User: A histidine sits among leucines on one helix of the flagellar secretion chaperone FliS from Oceanospirillaceae, and an antibody Fv is modelled against it.

Target: MMANPKLQQYSKVNAQTGIVDADPHRLIQLLYHGLLENLAKAKGMIDRKDIEGKNKHIVKACDILNALRTCLDPKHNKELVDSLDSLYDYCIRQLLMANLKNDNAIIDEVVGLILPVKTAWDEIRDQVVQQEKQPTYNGTSATA

Starting Fv: VH: QVQLVESGPGRVKPSQTLSLTCTVSGDSISSSFRNWNWIRQPAGKELEWIGRIDDDEDTDYNPSLKSRVTISVDRSKNEFSLTLNSVTAADTAVYFCGRLLALVGIDYWGQGTLVTVSS VL: AIQMTQSPSTLSASVGDRVTITCRASQDISRILAWYQQKPGKAPKLLIYDASTLQSGVPTRFSGSGSGTEFTLTISSLQPDDFASYYCQQTLFLSTFGRGTKVEIK

Structure prediction before any mutation:
């Protein structure tokens, strides 16, 4: 029996984070937080010339970007989903370049691209509370 | 249920080392996104962040305390610890441990333990 | 280091009042700001993260707003349980707490 791919994606995120009871929206918030955290740590490791620590945090950031890509639901708002997937793929390529060049400016570019997306994601939660009588769907909704 | 409990001596003499341990239950200290924090609060005063150790044992410390602070983990006991060297009366405070998930906020705190620095 | 300027330091209010507390960061921290409530002799309790998102179990009379450098915690109708101290915290660049706001009964 083939399970809903969206439910499988959230089960994988729950297993990776150990956060069992968080709703899908909060799990995505946690992924954005983890991404930003690892980018900040990678910048600090570059400043300290800690090559092993830099590699670790960039790899973790890329893994989180891939997790965000697997959480996208191509059935809903295909144009937005394709745009976000392309953005995340670009961010991964840029982080690999930052890793090779030890270049914090490239990490800053990725932060600047991710922060607006995170802000938009946070704002959808507020709207869901205000619209409790009518379900709100997004690319990661579990209501389908 | 996640629970954090501080333990250690309640009194430390000036110039000696303050050592505290936070025991974590209901969560694994090695799980992803965890930052294990120490925070202190002198009586009637503001909260001061001391530092953190993450699930990979990377540390960051408050610059004003960095020369005196060490935070470490004991994965086998599911604990993390604070060491603060060369204490003075200014280090008298209630010390809290806390769990920070990535950059979100400290969602679980210990109850706090008073450490008094006096002769 | 980022400084967090919190105001007012003390405020007197009555049950039912609308209470507003502000926090200013010395540099842009986006929305990476948390609010805490602390009662005497107790550990702080997380109320709000990401400037405006309520932590689970927090009453809806609490709300937060702001981005960049200026942030506000609002209690829409103060209850007896809300007399406490409130702290903001930024976590984007290490961590810094505001100095706190004590909300006292008028």
């Amino acid at each position: 029996m083939m399970a809903n791919p969206k439910l499988q994606q959230y089960s994988k995120v729950n297993a990776q984070t150990g956060i069992v009871d968080a709703d899908p929206h909060r799990l995505i918030q946690l992924l954005y937080h983890g991404l930003l955290e690892n980018l900040a740590k990678a910048k600090g490791m570059i400043d300290r010339k800690d090559i092993e620590g830099k590699n670790k945090h960039i790899v973790k950031a890329c893994d989180i970007l891939n997790a965000l890509r697997t959480c996208l639901d191509p059935k809903h708002n295909k144009e937005l989903v394709d745009s976000l997937d392309s953005l995340y793929d670009y961010c991964i390529r840029q982080l690999l370049m930052a890793n090779l060049k030890n270049d914090n400016a490239i990490i800053d570019e990725v932060v600047g691209l991710i922060l607006p997306v995170k802000t938009a994601w946070d704002e959808i939660r507020d709207q869901v509370v205000q619209q409790e009588k009518q379900p709100t769907y997004n690319g990661t909704s579990a209501t389908a | 249920q996640v629970q954090l409990v501080e333990s250690g001596p309640g009194r430390v003499k000036p110039s000696q080392t303050l050592s505290l341990t936070c025991t974590v239950s209901g969560d694994s200290i090695s799980s992803s996104f965890r930052n294990w924090n120490w925070i202190r609060q002198p009586a009637g005063k503001e909260l001061e962040w001391i530092g953190r150790i993450d699930d990979d044992e990377d540390t960051d410390y408050n610059p004003s305390l960095k020369s005196r602070v060490t935070i470490s983990v004991d994965r086998s006991k599911n604990e993390f610890s604070l060491t603060l060297n060369s204490v003075t009366a200014a280090d008298t405070a209630v010390y809290f441990c806390g769990r920070l998930l990535a950059l979100v906020g400290i969602d679980y705190w210990g109850q706090g333990t008073l450490v008094t620095v006096s002769s | 280091a980022i400084q967090m300027t919190q105001s007012p330091s003390t405020l007197s209010a009555s049950v039912g009042d609308r209470v507003t507390i502000t926090c200013r960061a010395s540099q842009d921290i986006s929305r990476i700001l948390a609010w805490y409530q602390q009662k005497p002799g107790k550990a702080p309790k997380l109320l709000i993260y990401d400037a405006s998102t309520l932590q689970s179990g927090v009453p809806t009379r609490f709300s937060g707003s702001g981005s960049g450098t200026e942030f506000t915690l609002t209690i829409s109708s103060l209850q007896p349980d809300d007399f406490a101290s409130y702290y903001c915290q930024q976590t984007l660049f290490l961590s810094t707490f505001g100095r706190g706001t004590k909300v006292e009964i008028k």

How should I read the comparisons?

Model: Structures and binding outcomes alike are computed, not measured. Each variant is compared with the parent, the best design so far. Numbering is sequential along each chain. Binder residues carry VH or VL; unlabelled ones, like that histidine, H33, are the target's.

User: Are VH D58Y, VH L103Y, VL D50Q and VL T53M favourable together?

Model: Strongly unfavourable, by prediction. The pose shifts. VH Y58 loses the K56 salt bridge, VH Y103 leaves L36 and E37, and VL Q50 gives up H33 and K118. VL M53 only grazes the target. Removing two acids that face lysines probably contributes.

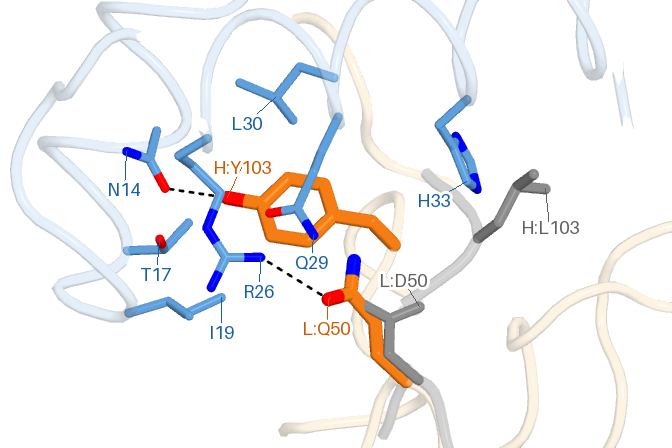
VH L103Y and VL D50Q near Q29, L30 and H33, with the old binder overlaid on the new pose: old side chains gray, new orange, target blue. Dashes in these pictures mark polar contacts in a single prediction; some don't hold up in repeat predictions, and the text doesn't count them.

User: How would VH V104F, VL S30L and VL F93Y fare?

Model: Likely on par with the parent. VH F104 extends from H33 to Q29 and L30, VL L30 adds V111, and VL Y93 hydrogen-bonds to R48. Losing the salt bridge between VH D55 and K60 may offset these gains.

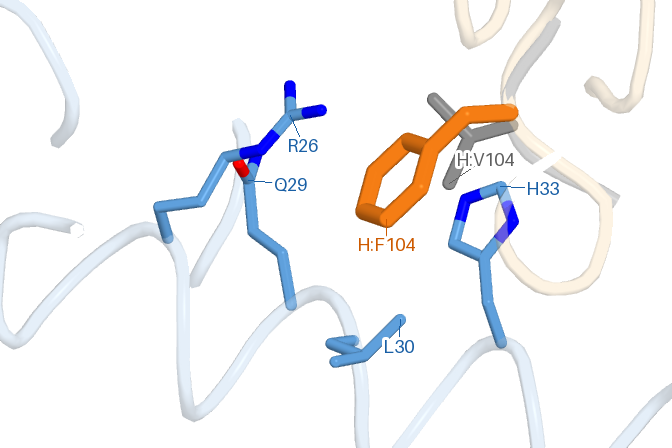
VH V104F beside R26, Q29, L30 and H33.

User: Classify VL S30L, R31E and F93Y: enhancing, neutral or detrimental?

Model: Enhancing, as modelled; this becomes the parent. VL R31 merely rested against T119, whereas glutamate hydrogen-bonds to it and pairs with K118, despite nearby D122. VL L30 stays on L115, and VL Y93 makes little contact. The charge reversal is a plausible cause, but it is not isolated.

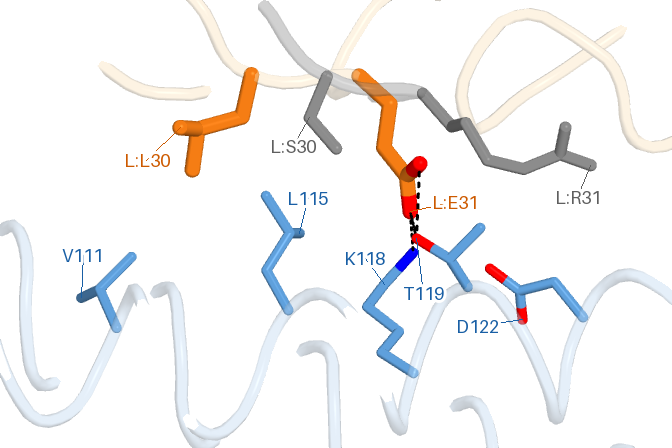
VL R31E and S30L near L115, K118, T119 and D122.

User: Before I order VH N35Y, D56E and L103V with VL D50G, do they hurt?

Model: Yes, predicted binding suffers badly. No reliable pose emerges, so the cause is unclear. In the parent, these positions contact E37, K56, K60, H33 and K118, among others.

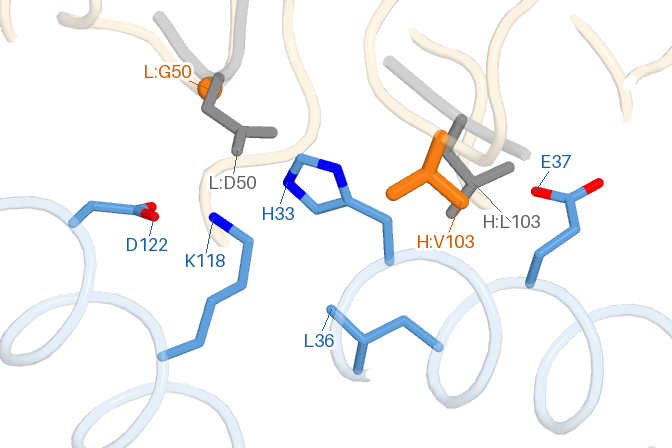
VH L103V and VL D50G with H33, L36, E37 and K118.

User: Weaker or stronger with VH R34K, VH R52L, VL D50S and VL L92P?

Model: Much weaker, by prediction, and the placement is again uncertain. VH R34 had bonded to the T17 backbone. Serine lacks the charge VL D50 offered K118, and proline may distort CDR-L3, but neither can be singled out.

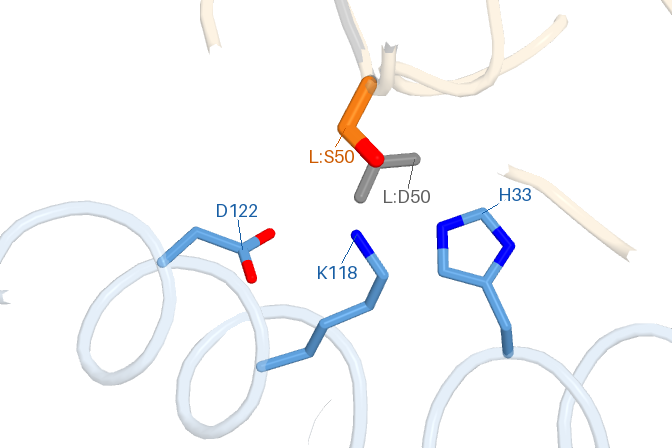
VL D50S overlaid on the earlier pose, near H33, K118 and D122.

User: What do VH A102G, VH L103W and VL Y93D do to affinity?

Model: They sharply reduce predicted affinity. VH G102 lacks the methyl that lay against H33, and VH W103 keeps L36 and E37 but also loses H33. VL D93 finds no partner. Uncovering the histidine may be the main cost.

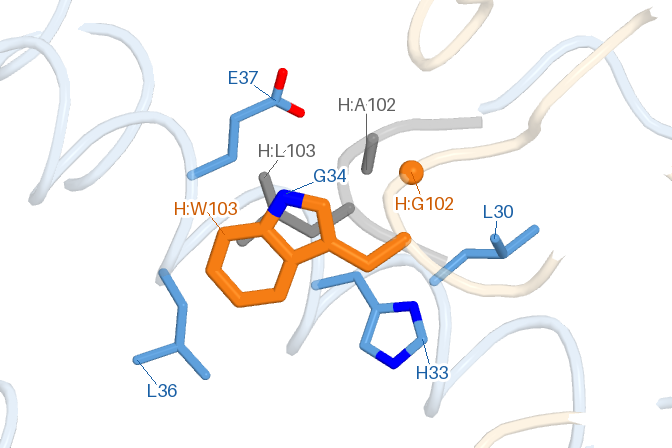
VH L103W and A102G around H33, L36 and E37.

User: Are VH R52T, VH V104T and VL L30E favourable?

Model: Unfavourable in the model, although VH T52 removes a positive charge near K41. VH T104 still meets H33 and VL E30 still meets L115, but polar groups probably suit these packing positions less well.

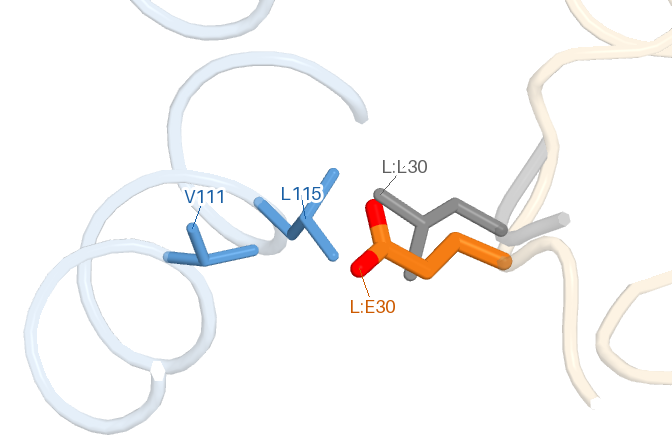
VL L30E beside V111 and L115.

User: How would VH D54G, VH D58A and VL Y93L compare?

Model: Likely far worse. The VH mutations remove salt bridges to K41 and K56, and VH D56 loses K60 too. VL L93 makes no lasting contact. These lysines appear to need acidic partners in CDR-H2.

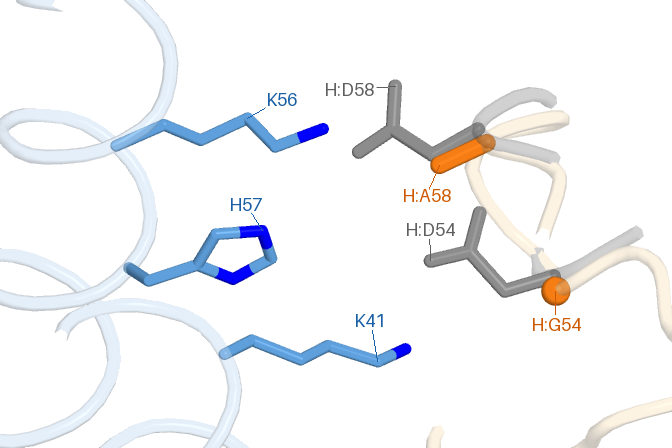
VH D58A and D54G near K41, K56 and H57.

User: How do you classify VH R34E, D54N and L103I with VL I32W?

Model: Severely detrimental, by prediction, with no dependable pose to explain it. VH N54 lacks the charge that paired with K41, and VL W32 might crowd H33 and L36, which isoleucine only brushed.

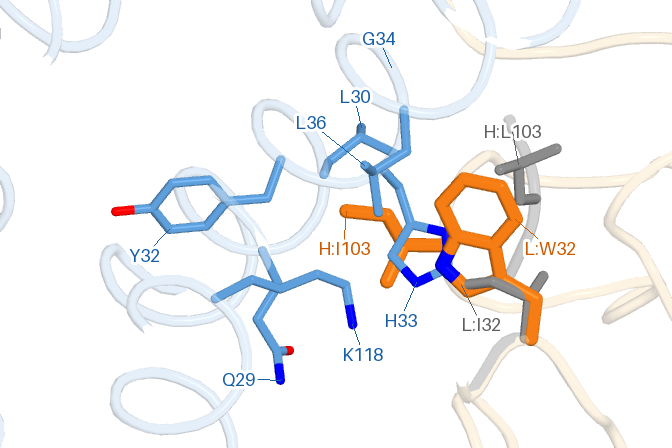
VH L103I and VL I32W overlaid on the earlier pose, near H33 and L36.

User: Would VH D54N, D58M and A102I with VL L30Y hurt?

Model: Yes, expected binding drops steeply, and the model cannot place the Fv confidently. The acids facing K41 and K56 are gone again, and isoleucine may be too bulky where alanine met H33.

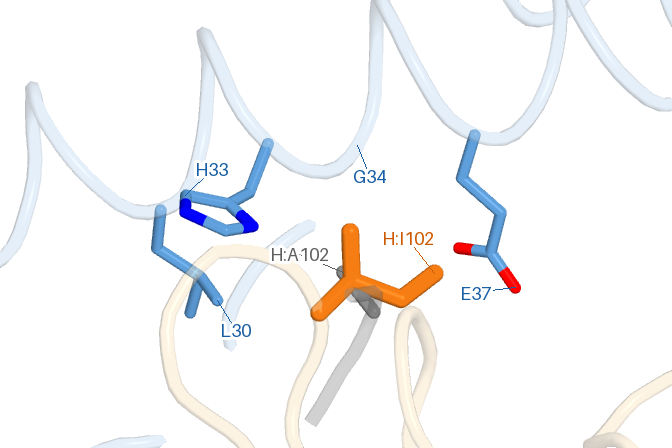
VH A102I overlaid on the earlier pose, near L30, H33 and E37.

User: Weaker or stronger with VH N35Q, VH V104L and VL I32V?

Model: Neither, as computed. VH Q35 keeps the E37 hydrogen bond, VH L104 adds R26 and L30 to H33, and VL V32 loses a marginal contact. The pose shifts, pairing VH D60 with K41 but separating CDR-H1 from T17, perhaps an even trade.

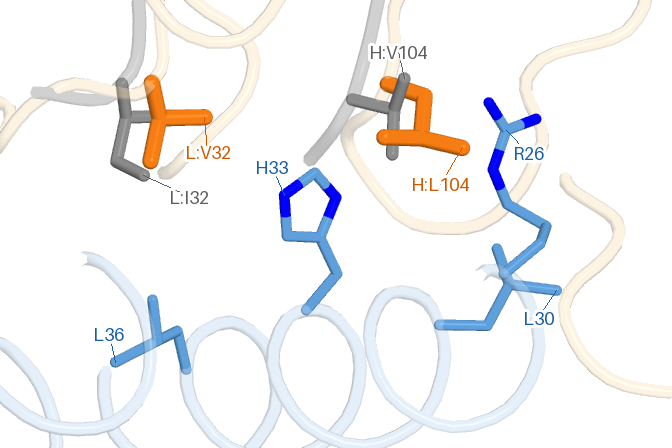
VH V104L and VL I32V near R26, L30, H33 and L36.

User: What do VH S32I, N35S, D56E and V104F do?

Model: They raise predicted affinity, giving a new parent. In a shifted pose, VH I32 trades a hydrogen bond to the Q16 backbone for packing against K6, L7 and Y10. VH F104 spreads from H33 over R26, Q29 and L30. VH S35 releases E37, while VH E56 keeps K60 and swaps K56 for N4. VH F33 gains Y10, and VH D55 gains K6. Broader nonpolar burial may explain the gain, though VH V104F also appeared in a neutral variant.

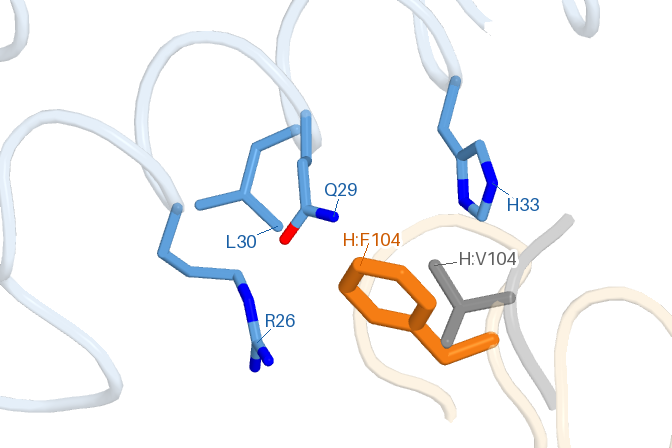
VH V104F against R26, Q29, L30 and H33.

User: Are VH F33G, E56D and L103F with VL E31G favourable?

Model: Strongly unfavourable, by prediction. VH G33 abandons Y10, L27, L30 and L31, VH D56 loses N4, and VL G31 loses K118. VH F103 adds L36, but the pose moves and VH I32 leaves K6 and L7. Deleting the buried ring is probably costly.

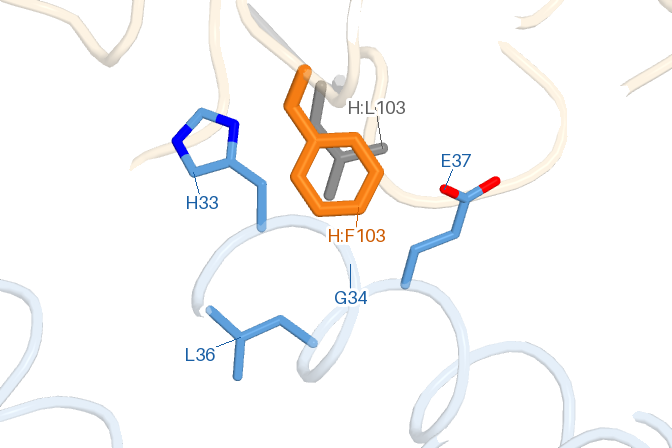
VH L103F beside H33, L36 and E37.

User: How would VH R34M, D55G and D58H with VL L30M fare?

Model: Likely worse. VL M30 preserves leucine's contacts with L36, V111 and L115, which points toward the VH mutations. They give up packing on V20 and salt bridges to K6, K56 and K60.

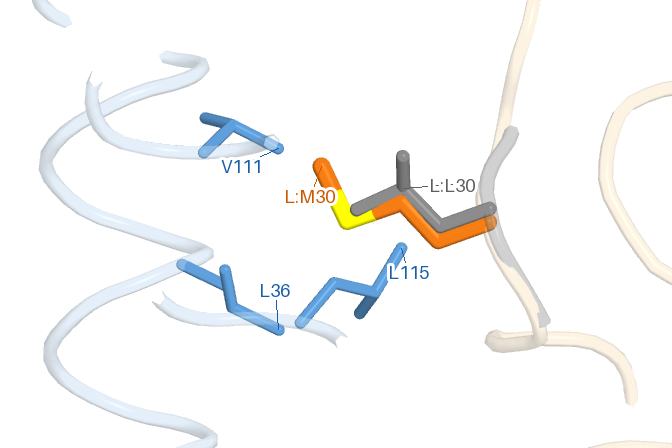
VL L30M against L36, V111 and L115.

User: And VH F33L, R34K and D55P: enhancing, neutral or detrimental?

Model: Detrimental, as modelled. VH L33 retains only L30, VH K34 leaves V20, and VH P55 cannot pair with K6. VH I32 again loses K6 and L7. Leucine seems too small to replace the ring, though it is not tested alone.

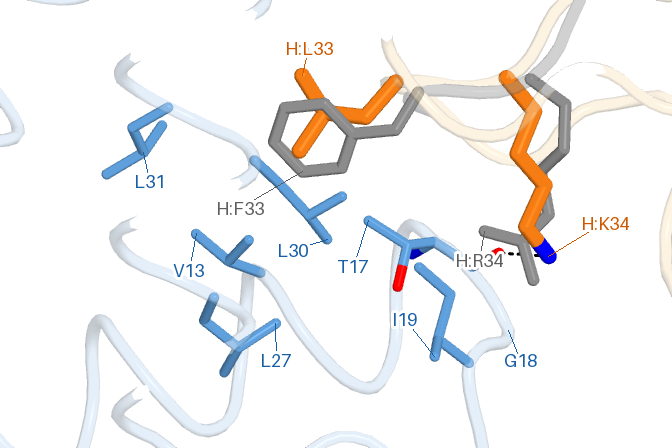
VH F33L and R34K near I19, L27, L30 and L31.

User: Do VH D27E, VH F33N, VL L30V and VL L92I hurt?

Model: Yes, predicted binding suffers. Polar VH N33 leaves Y10 and the leucines for I19. VL V30 keeps only L115, and VL I92 keeps A40 but loses L36. VH position 27 has no steady contact either way. Thinner hydrophobic packing is the likely cause.

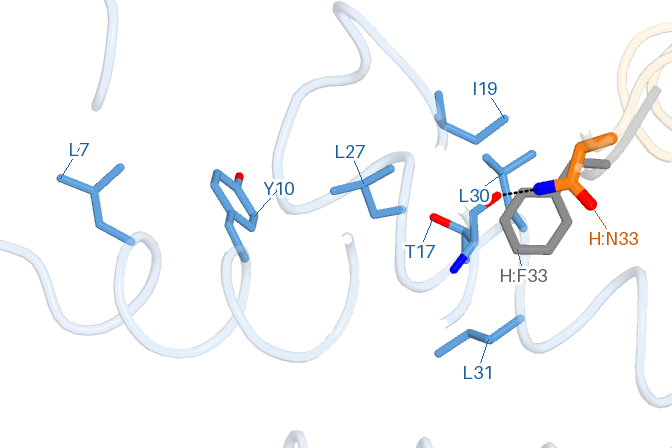
VH F33N near Y10, I19, L27, L30 and L31.

User: Weaker or stronger with VH A102S, VH F104T, VL E31V and VL Y93F?

Model: Weaker, by prediction. VH S102 still meets H33, but VH T104 loses R26, Q29 and L30. VL V31 cannot pair with K118, and VL F93 lacks the hydroxyl that bonded to R48. The cost may be shared.

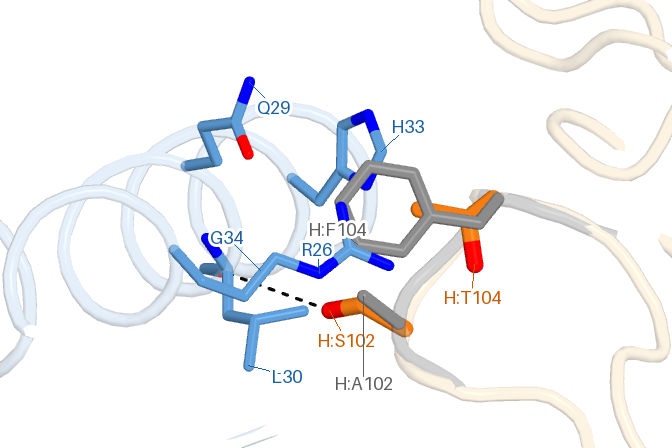
VH F104T and A102S near R26, Q29, L30 and H33.

User: Which design is best overall, and what does this target want?

Model: The best carries VH S32I, N35S, D56E and V104F with VL S30L, R31E and F93Y. It is predicted to bind far better than the start, with a confidently modelled interface.

Final Fv: VH: QVQLVESGPGRVKPSQTLSLTCTVSGDSISSIFRSWNWIRQPAGKELEWIGRIDDEEDTDYNPSLKSRVTISVDRSKNEFSLTLNSVTAADTAVYFCGRLLALFGIDYWGQGTLVTVSS VL: AIQMTQSPSTLSASVGDRVTITCRASQDILEILAWYQQKPGKAPKLLIYDASTLQSGVPTRFSGSGSGTEFTLTISSLQPDDFASYYCQQTLYLSTFGRGTKVEIK

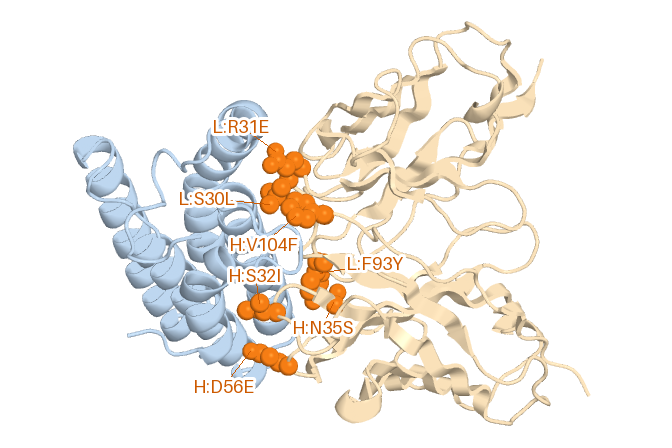
The final complex, target pale blue and binder pale orange, with side chains that differ from the start as orange spheres.

The predictions favor close packing around H33, with small VH A102, leucine at VH 103 and a large hydrophobe such as VH F104, plus a hydrogen bond from VL D50. They also favor VH I32 and F33 against L7, Y10 and the L27, L30 and L31 patch, and VL L30 against L36, V111 and L115.

Around that core, they favor acids facing lysines: VH D55, E56 and D58 toward K6, K56 and K60, and VL E31 and D50 toward K118.

They disfavor stripping those acids, shrinking VH F33, or making VH 104 or VL 30 polar. Since mutations always come in groups, each single-position preference remains an inference.